# Side-chain swaps in a minibinder against an Actinomycetota toxin-antitoxin protein

The target is a cytotoxic translational repressor of a toxin-antitoxin stability system from Actinomycetota, possibly one domain of the full protein. Its binding site spans an N-terminal strand, a largely hydrophobic helical surface and neighbouring loops.

Target sequence: MPTYESLAHFLRDWKGLTAAQKTAFLVAVAQFVADLRAGQGFRRGLRAKRMQGHPDIWEMTWAPDGRATFSYGTTPQHGEPHIVWRRIGTHDIFGRP

Starting 64-residue minibinder: MKKYKSFEGIIYYLGKYLAKFAEKNGDKDDTFFDYEKLDSKTRKKIQKAAKKAMKIFDEEEKEQ

Here is the predicted structure of the unmutated complex.
Amino acid sequence: MPTYESLAHFLRDWKGLTAAQKTAFLVAVAQFVADLRAGQGFRRGLRAKRMQGHPDIWEMTWAPDGRATFSYGTTPQHGEPHIVWRRIGTHDIFGRP
Amino acid sequence: MKKYKSFEGIIYYLGKYLAKFAEKNGDKDDTFFDYEKLDSKTRKKIQKAAKKAMKIFDEEEKEQ
Repeated sequence: MPTYESLAHFLRDWKGLTAAQKTAFLVAVAQFVADLRAGQGFRRGLRAKRMQGHPDIWEMTWAPDGRATFSYGTTPQHGEPHIVWRRIGTHDIFGRP
Repeated sequence: MKKYKSFEGIIYYLGKYLAKFAEKNGDKDDTFFDYEKLDSKTRKKIQKAAKKAMKIFDEEEKEQ
């Protein structure tokens, strides 16, 4: 099972979301994790891609205006991806990844 | 002690809705389960399950 950790910025961003927004992210994360486990890349609707100008930072989509950024970290479990959640919010977070 | 979490808790509560959605739609490779585009009946069911997953995630927030 993939693992994750969250940066302090992510946790602060998270506190600012509505319950509906948090739900939408978690639904998207369930799909995100299924694709990580399948090892075939992310489904098109997640729009997962590297950020322009930040080759180690990735972005994903969890709602029409909902975005999150992440990086891959050192895995604590051999063979399992490790996700570091960086920011969550609207597309404006791309100025502060 | 490493400050990491398993995605297992989130998948436990929400993964069954992904499987059910893929079964109904028949195209799992391009199927995106966009919560905001679902009908209100389906959203309410998912919101109830997500409330439990949200508590796990919120508890992890407090630990950090």

All structures and outcomes described here are computed predictions, unverified by measurement.

At the start, the binder's N-terminal loop pairs with the backbone of target Y4. Binder helix 1 lies along target L26 to V33, the central loop reaches target R44 and G45, and helix 2 covers target F10, W14 and L26. Each trial applies one or more swaps to the running best and is compared with it.

## Trial 1: F7K and F32L

What F7K and F32L are predicted to do to binding is weaken it. Binder F7, in helix 1, sits in a pocket that includes target Y4, V29, V33, I83 and W85, while binder F32, in the central loop, rests against target G45. The variant cannot be placed reliably on the target. Burying a charged lysine in a hydrophobic pocket is a plausible cause, although F32L may contribute. The starting design remains the running best.

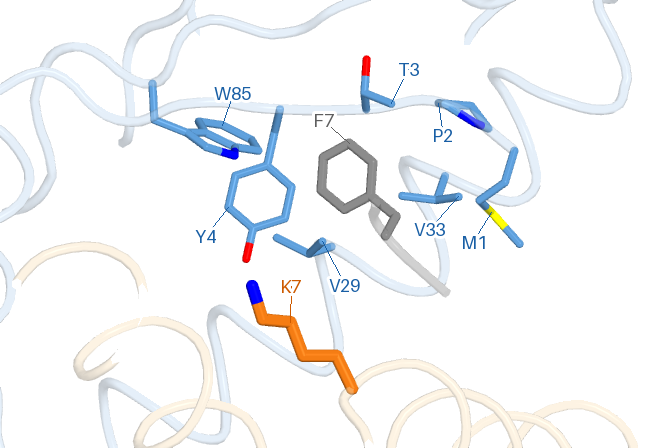
F7K, with the variant laid onto the earlier pose, showing the old side chain in gray, the new in orange and target residues including Y4, V29, V33 and W85 in blue. Each close-up shows one of several predicted models, with close polar atoms joined by dashes; some don't hold up in repeat predictions, and the text doesn't count them.

## Trial 2: F7V and F57W

As a result of F7V and F57W, predicted affinity is lost. Again the variant has no dependable placement, so its contacts are unknown. Valine may underfill the pocket around binder F7. Tryptophan may be too bulky in helix 2, where binder F57 meets target Y4, F10 and W14. Neither swap is kept.

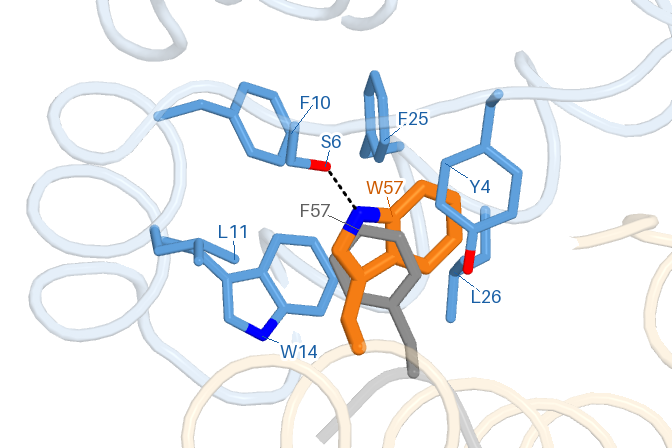
F57W among target Y4, F10, W14, F25 and L26.

## Trial 3: L18I

For L18I, the model expects binding to hold. In helix 1, binder L18 touches target A30 and Q31. Isoleucine keeps both and also reaches target V27, but the similarly sized side chain brings no evident advantage, and leucine stays.

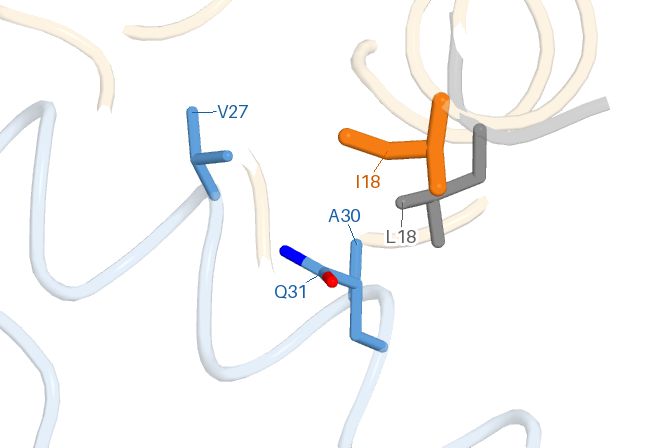
L18I beside target V27, A30 and Q31.

## Trial 4: E36D and M54L

E36D and M54L leave predicted binding essentially unchanged. Binder loop position 36 has no lasting target contact with either acid. In helix 2, binder L54 retains methionine's contacts with target W14, K22 and L26 but gives up A19 and T23. The salt bridge from binder D30 to target R44 also disappears. These losses seem tolerable, but the swaps are not carried forward.

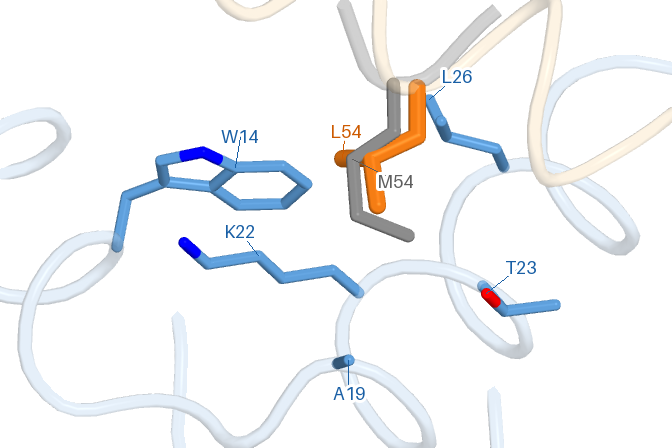
M54L with target W14, A19, K22, T23 and L26.

## Trial 5: F33W and E60D

What F33W and E60D do to modelled binding is leave it about as is. Binder loop residue 33 moves from target V27 and Q31 to G45 and A63. In helix 2, binder E60 only grazes target Y4, whereas D60 meets target L11. The salt bridge to target R44 is again lost. Contacts appear to be traded without net benefit, and the running best stands.

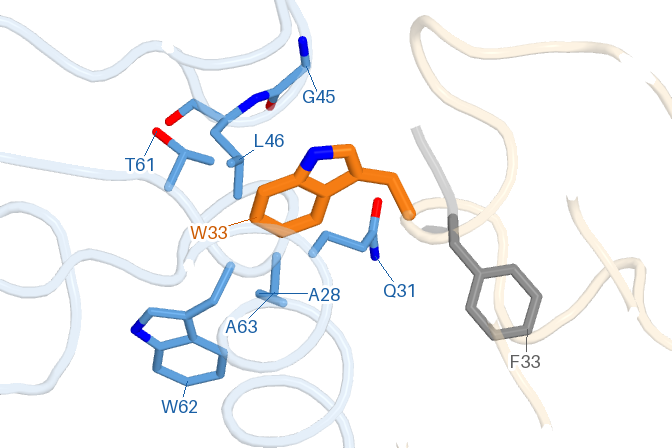
F33W near target Q31, G45, W62 and A63.

## Trial 6: K3I

As a result of K3I, predicted affinity is neither clearly gained nor lost. Lysine and isoleucine at this N-terminal binder position both merely brush target E5, which probably explains why removing the charge matters little. The swap is not kept.

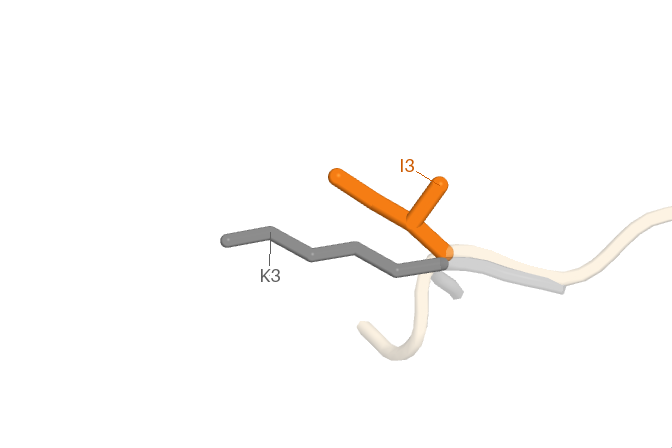
K3I, with no target residue near enough to draw.

## Trial 7: F32P and M54V

For F32P and M54V, the model expects binding to hold. Proline shifts the binder's loop contact from target G45 to R47 and T61, and the salt bridge to target R44 is lost. The shorter binder V54 keeps only target K22 and L26. The swaps could each be neutral or could offset one another, and neither is adopted here.

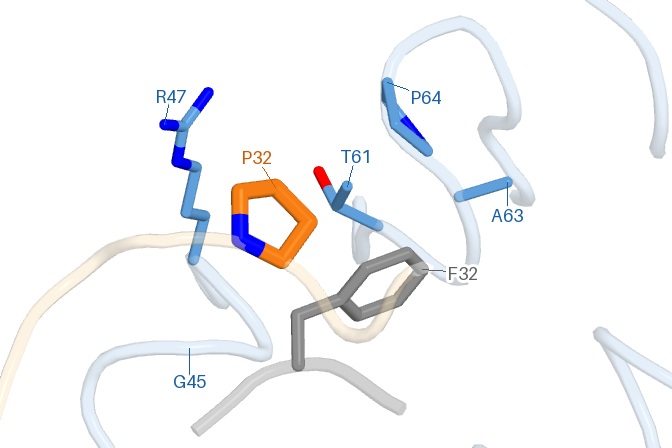
F32P near target G45, R47 and T61, with the old binder laid onto the new pose.

## Trial 8: M54Y and E61D

M54Y and E61D weaken predicted binding. Both lie in helix 2. Binder Y54 hydrogen-bonds to target T23 and the A19 backbone but loses target W14. Binder D61 forms a salt bridge with target K15, while both it and binder Q64 leave target L11. The new polar bonds may not repay the lost hydrophobic contact, and the pair is discarded.

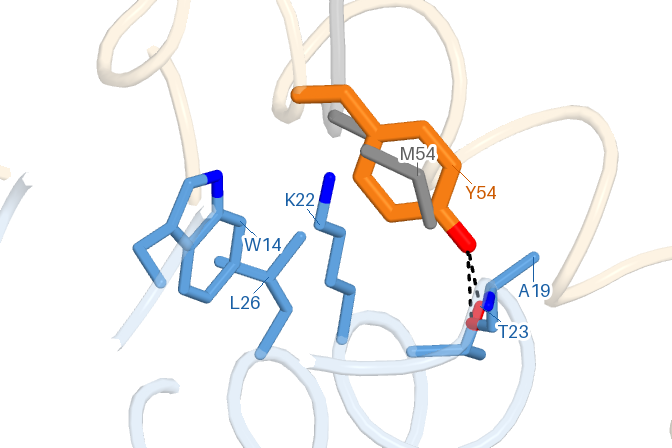
M54Y with target W14, A19, K22, T23 and L26.

## Trial 9: K2R, K5F and F32P

What K2R, K5F and F32P are predicted to do to binding is strengthen it. Binder K2 has no stable partner, whereas R2 forms a salt bridge with target E5 and hydrogen bonds to target H82 and the T74 backbone. Arginine's guanidinium group suits such a cluster of acceptors. Binder F5 preserves the backbone pairing with target Y4, and binder P32 settles against target T61 and A63. The salt bridge to target R44 is lost. The credit cannot be divided, and all three swaps enter the running best.

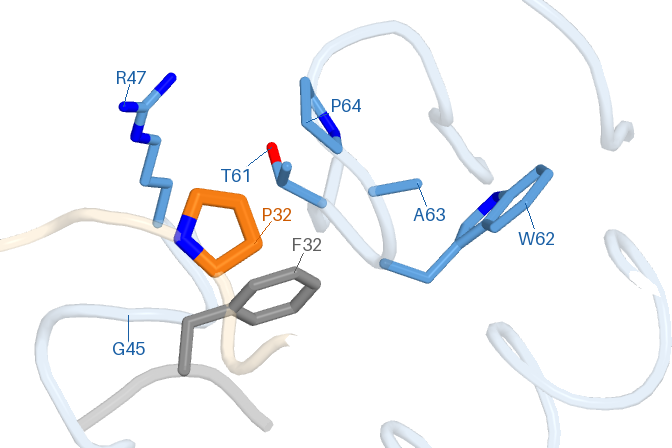
F32P near target G45, T61 and A63, with the old binder laid onto the new pose.

## Trial 10: I11T and A50S

As a result of I11T and A50S, computed affinity is lost. In helix 1, binder I11 covers target A30 and V33, but threonine reaches only V33. In helix 2, binder S50 adds a hydrogen bond to target T23. Elsewhere, binder I10, M54 and D58 lose their links to target V29, W14 and K22, respectively. Hydroxyl groups may be costly to bury here, and neither swap is kept.

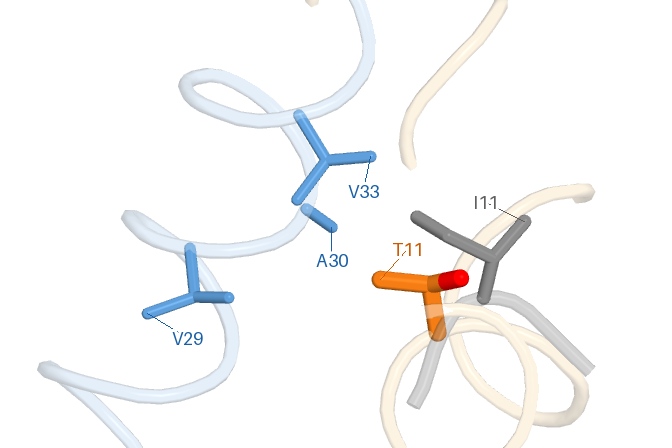
I11T beside target V29, A30 and V33.

## Trial 11: D30A and Y35L

For D30A and Y35L, the model expects binding to fall. In the central loop, binder D30 touches target R44 and bonds through its backbone to target R47, while alanine does neither. Binder Y35 spans target T23, A24 and V27, but leucine keeps only V27. The loop's contacts rearrange, with binder D29 forming a salt bridge to target R44, apparently without making up the loss. The running best stands.

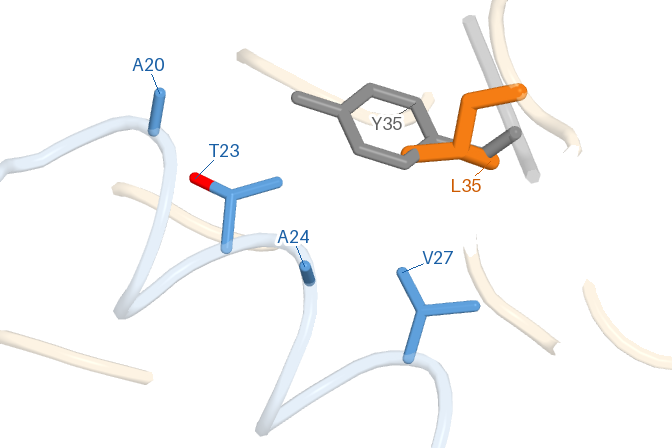
Y35L with target A20, T23, A24 and V27.

## Trial 12: S6W, E8K and A50S

S6W, E8K and A50S weaken modelled binding. Binder S6, just before helix 1, only skims the target, whereas tryptophan lies against target M1, T3 and Q77. Binder K8 keeps glutamate's contact with target M1, and binder S50 again bonds to target T23. However, binder F7 loses target M1, and binder I10 loses target L26 and V29. This suggests that helix 1 sits less snugly, and the swaps are dropped.

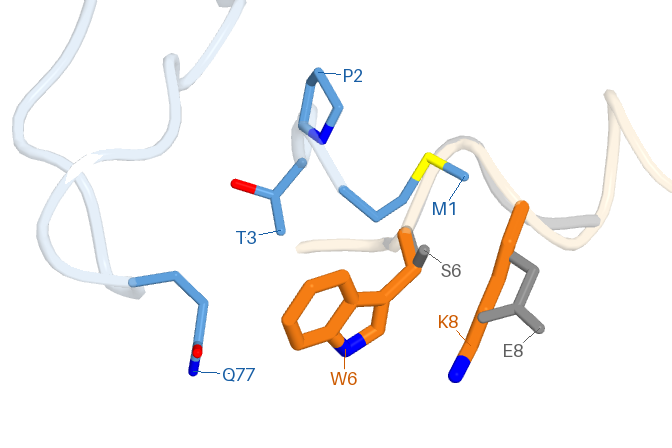
S6W and E8K near target M1, P2, T3 and Q77.

## Trial 13: Y4K and F5M

What Y4K and F5M are expected to do to binding is strengthen it. In the N-terminal loop, binder Y4 rests on target T3 and P76. Lysine keeps target P76, reaches H82 and hydrogen-bonds to the T74 backbone, a role that suits a long chain with an amine tip. Binder M5 maintains the pairing with target Y4, and binder F21 gains target A30. Both swaps are carried forward, with their separate effects unresolved.

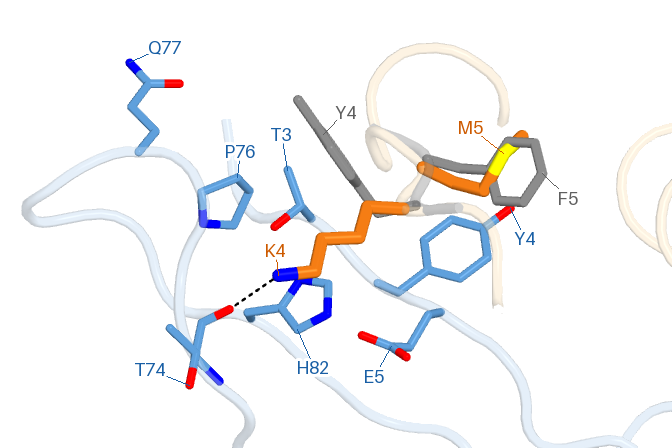
Y4K and F5M with target T3, Y4, T74, P76 and H82.

## Trial 14: Y35I and E61Q

As a result of Y35I and E61Q, predicted affinity is gained. In the central loop, binder I35 keeps target V27 and gives up T23. In helix 2, binder Q61 retains target L11, leaves K15 and hydrogen-bonds to target S6, while binder E60 gains a hydrogen bond to target Y4. A neutral amide may help this helix end settle against the target strand, although Y35I could also contribute. Both swaps join the running best.

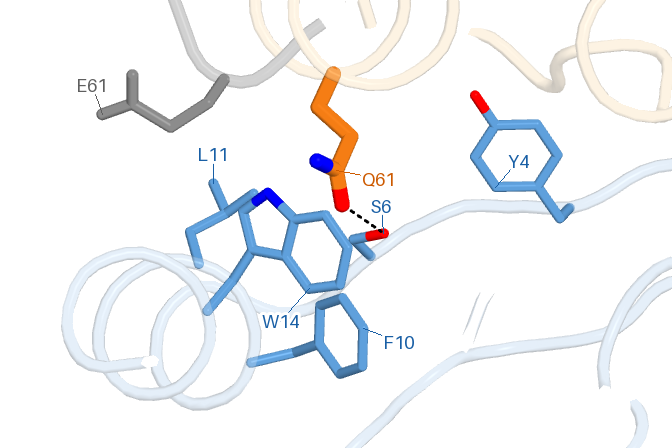
E61Q near target Y4, S6 and L11, with the old binder laid onto the new pose.

## Trial 15: K4Y, M5K and Q61L

For K4Y, M5K and Q61L, the model expects binding to fall. The first two restore the binder's starting residues, keeping the pairing with target Y4 but removing the hydrogen bond from position 4 to target T74. Binder L61 lies against target F10, L11 and W14 but cannot bond to target S6 through its side chain. The lost hydrogen bonds may outweigh the added hydrophobic contact, and the running best is retained.

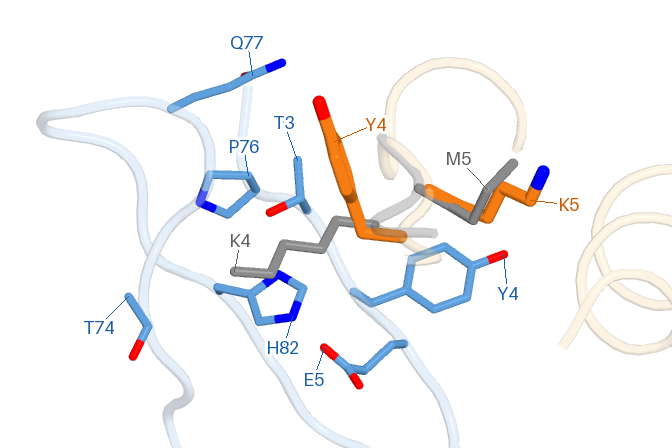
K4Y and M5K with target T3, Y4, T74, P76 and H82.

## Trial 16: I11L

I11L strengthens predicted binding. Leucine keeps target A30 and V33 but releases M1. Along helix 1, binder F7, I10 and L14 gain target M1, V29 and A30, respectively, while some contacts with target Y4 and V27 disappear. Leucine is better suited to helices than β-branched isoleucine or threonine and may seat this one better. The swap is carried forward.

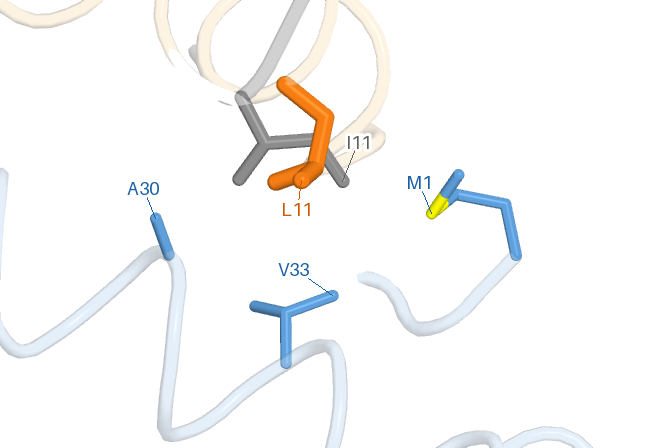
I11L beside target M1, A30 and V33.

## Trial 17: D30E and D58E

What D30E and D58E are predicted to do to binding is weaken it greatly. Binder loop residue 30 trades its backbone hydrogen bond to target R47 for contact with target R44. In helix 2, binder E58 keeps the hydrogen bond to target W14 and adds a salt bridge with target K22. Binder Q61 and Q64 no longer rest against target S6, and binder F7 loses target M1. The longer acids may disturb the fit, but the contacts do not fully explain so large a drop. Both aspartates stay.

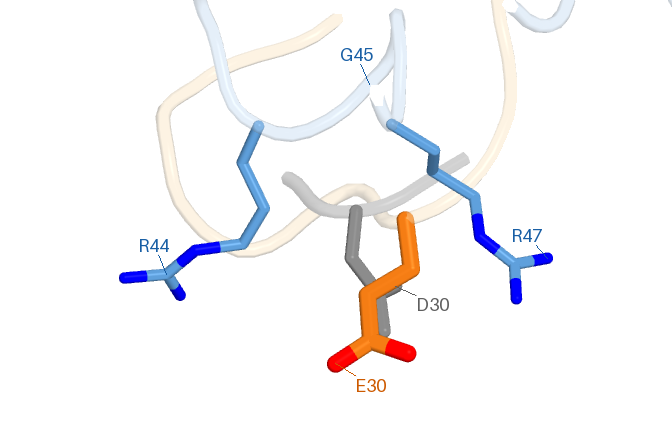
D30E near target R44, G45 and R47.

## Trial 18: L18I

As a result of L18I, computed affinity is lost. Binder L18 now touches target A30 and A34. Isoleucine exchanges target A34 for V27 and Q31, and binder F7 loses target M1. The same swap is about neutral in trial 3, where leucine has no such contact with A34 to lose, so its cost probably depends on how helix 1 is seated. Leucine stays.

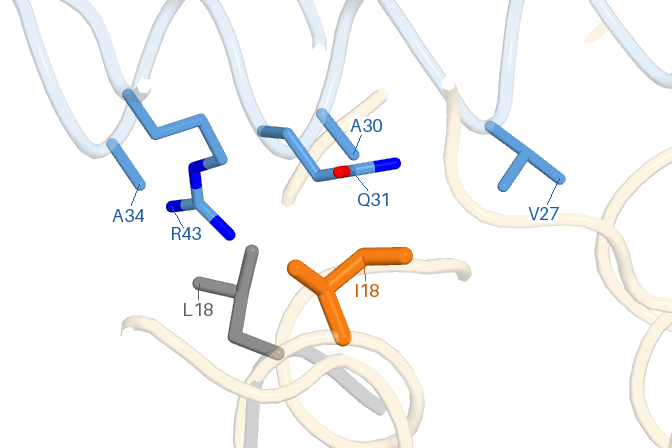
L18I with target V27, A30, Q31 and A34.

## The resulting design: K2R, Y4K, K5M, I11L, F32P, Y35I and E61Q

The overall best is the design from trial 16. It is predicted to bind far better than the start, and its interface is modelled with confidence.

Final sequence: MRKKMSFEGILYYLGKYLAKFAEKNGDKDDTPFDIEKLDSKTRKKIQKAAKKAMKIFDEEQKEQ

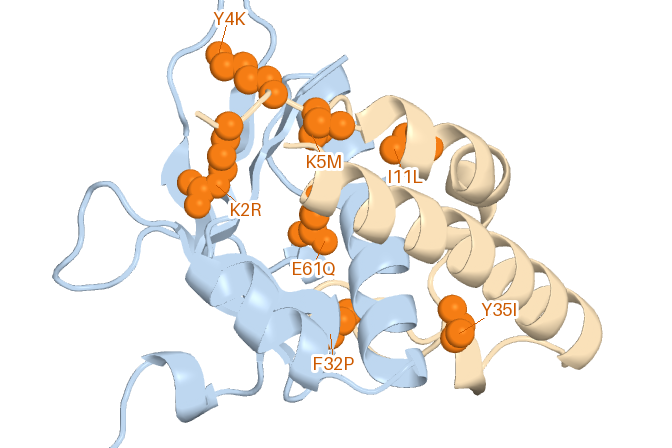
The whole final complex, with the target in pale blue, the binder in pale orange and side chains that differ from the start as orange spheres.

## What this target wants from a binder

The predictions favor a hydrophobic centre. Binder F7 fills the pocket lined by target Y4, V29, V33, I83 and W85, and binder F57 lies against target F10, W14, F25 and L26. Binder I10, L11, L14, L18 and F21 cover the target helix from L26 to A34. Single swaps support leucine over isoleucine at binder position 11 and, in the final context, at 18. Binder position 54 appears to accept methionine, leucine or valine.

Around this centre, the predictions favor well-placed polar groups, although the evidence comes from combined swaps. These are binder R2 near target E5, binder K4 at the target T74 backbone and binder Q61 at target S6. Binder position 5 pairs with target Y4 through its backbone, whether it is lysine, phenylalanine or methionine. The favored central loop places binder P32 against target T61 to P64 and binder I35 against target V27.

The predictions disfavor combinations that shrink or charge binder F7, put hydroxyl groups at binder positions 11 and 50, or enlarge positions 54 or 57. They also disfavor combinations that replace binder D30, especially when it and D58 both become glutamate. An added salt bridge or hydrogen bond does not by itself signal stronger predicted binding, since it can come with lost contacts elsewhere.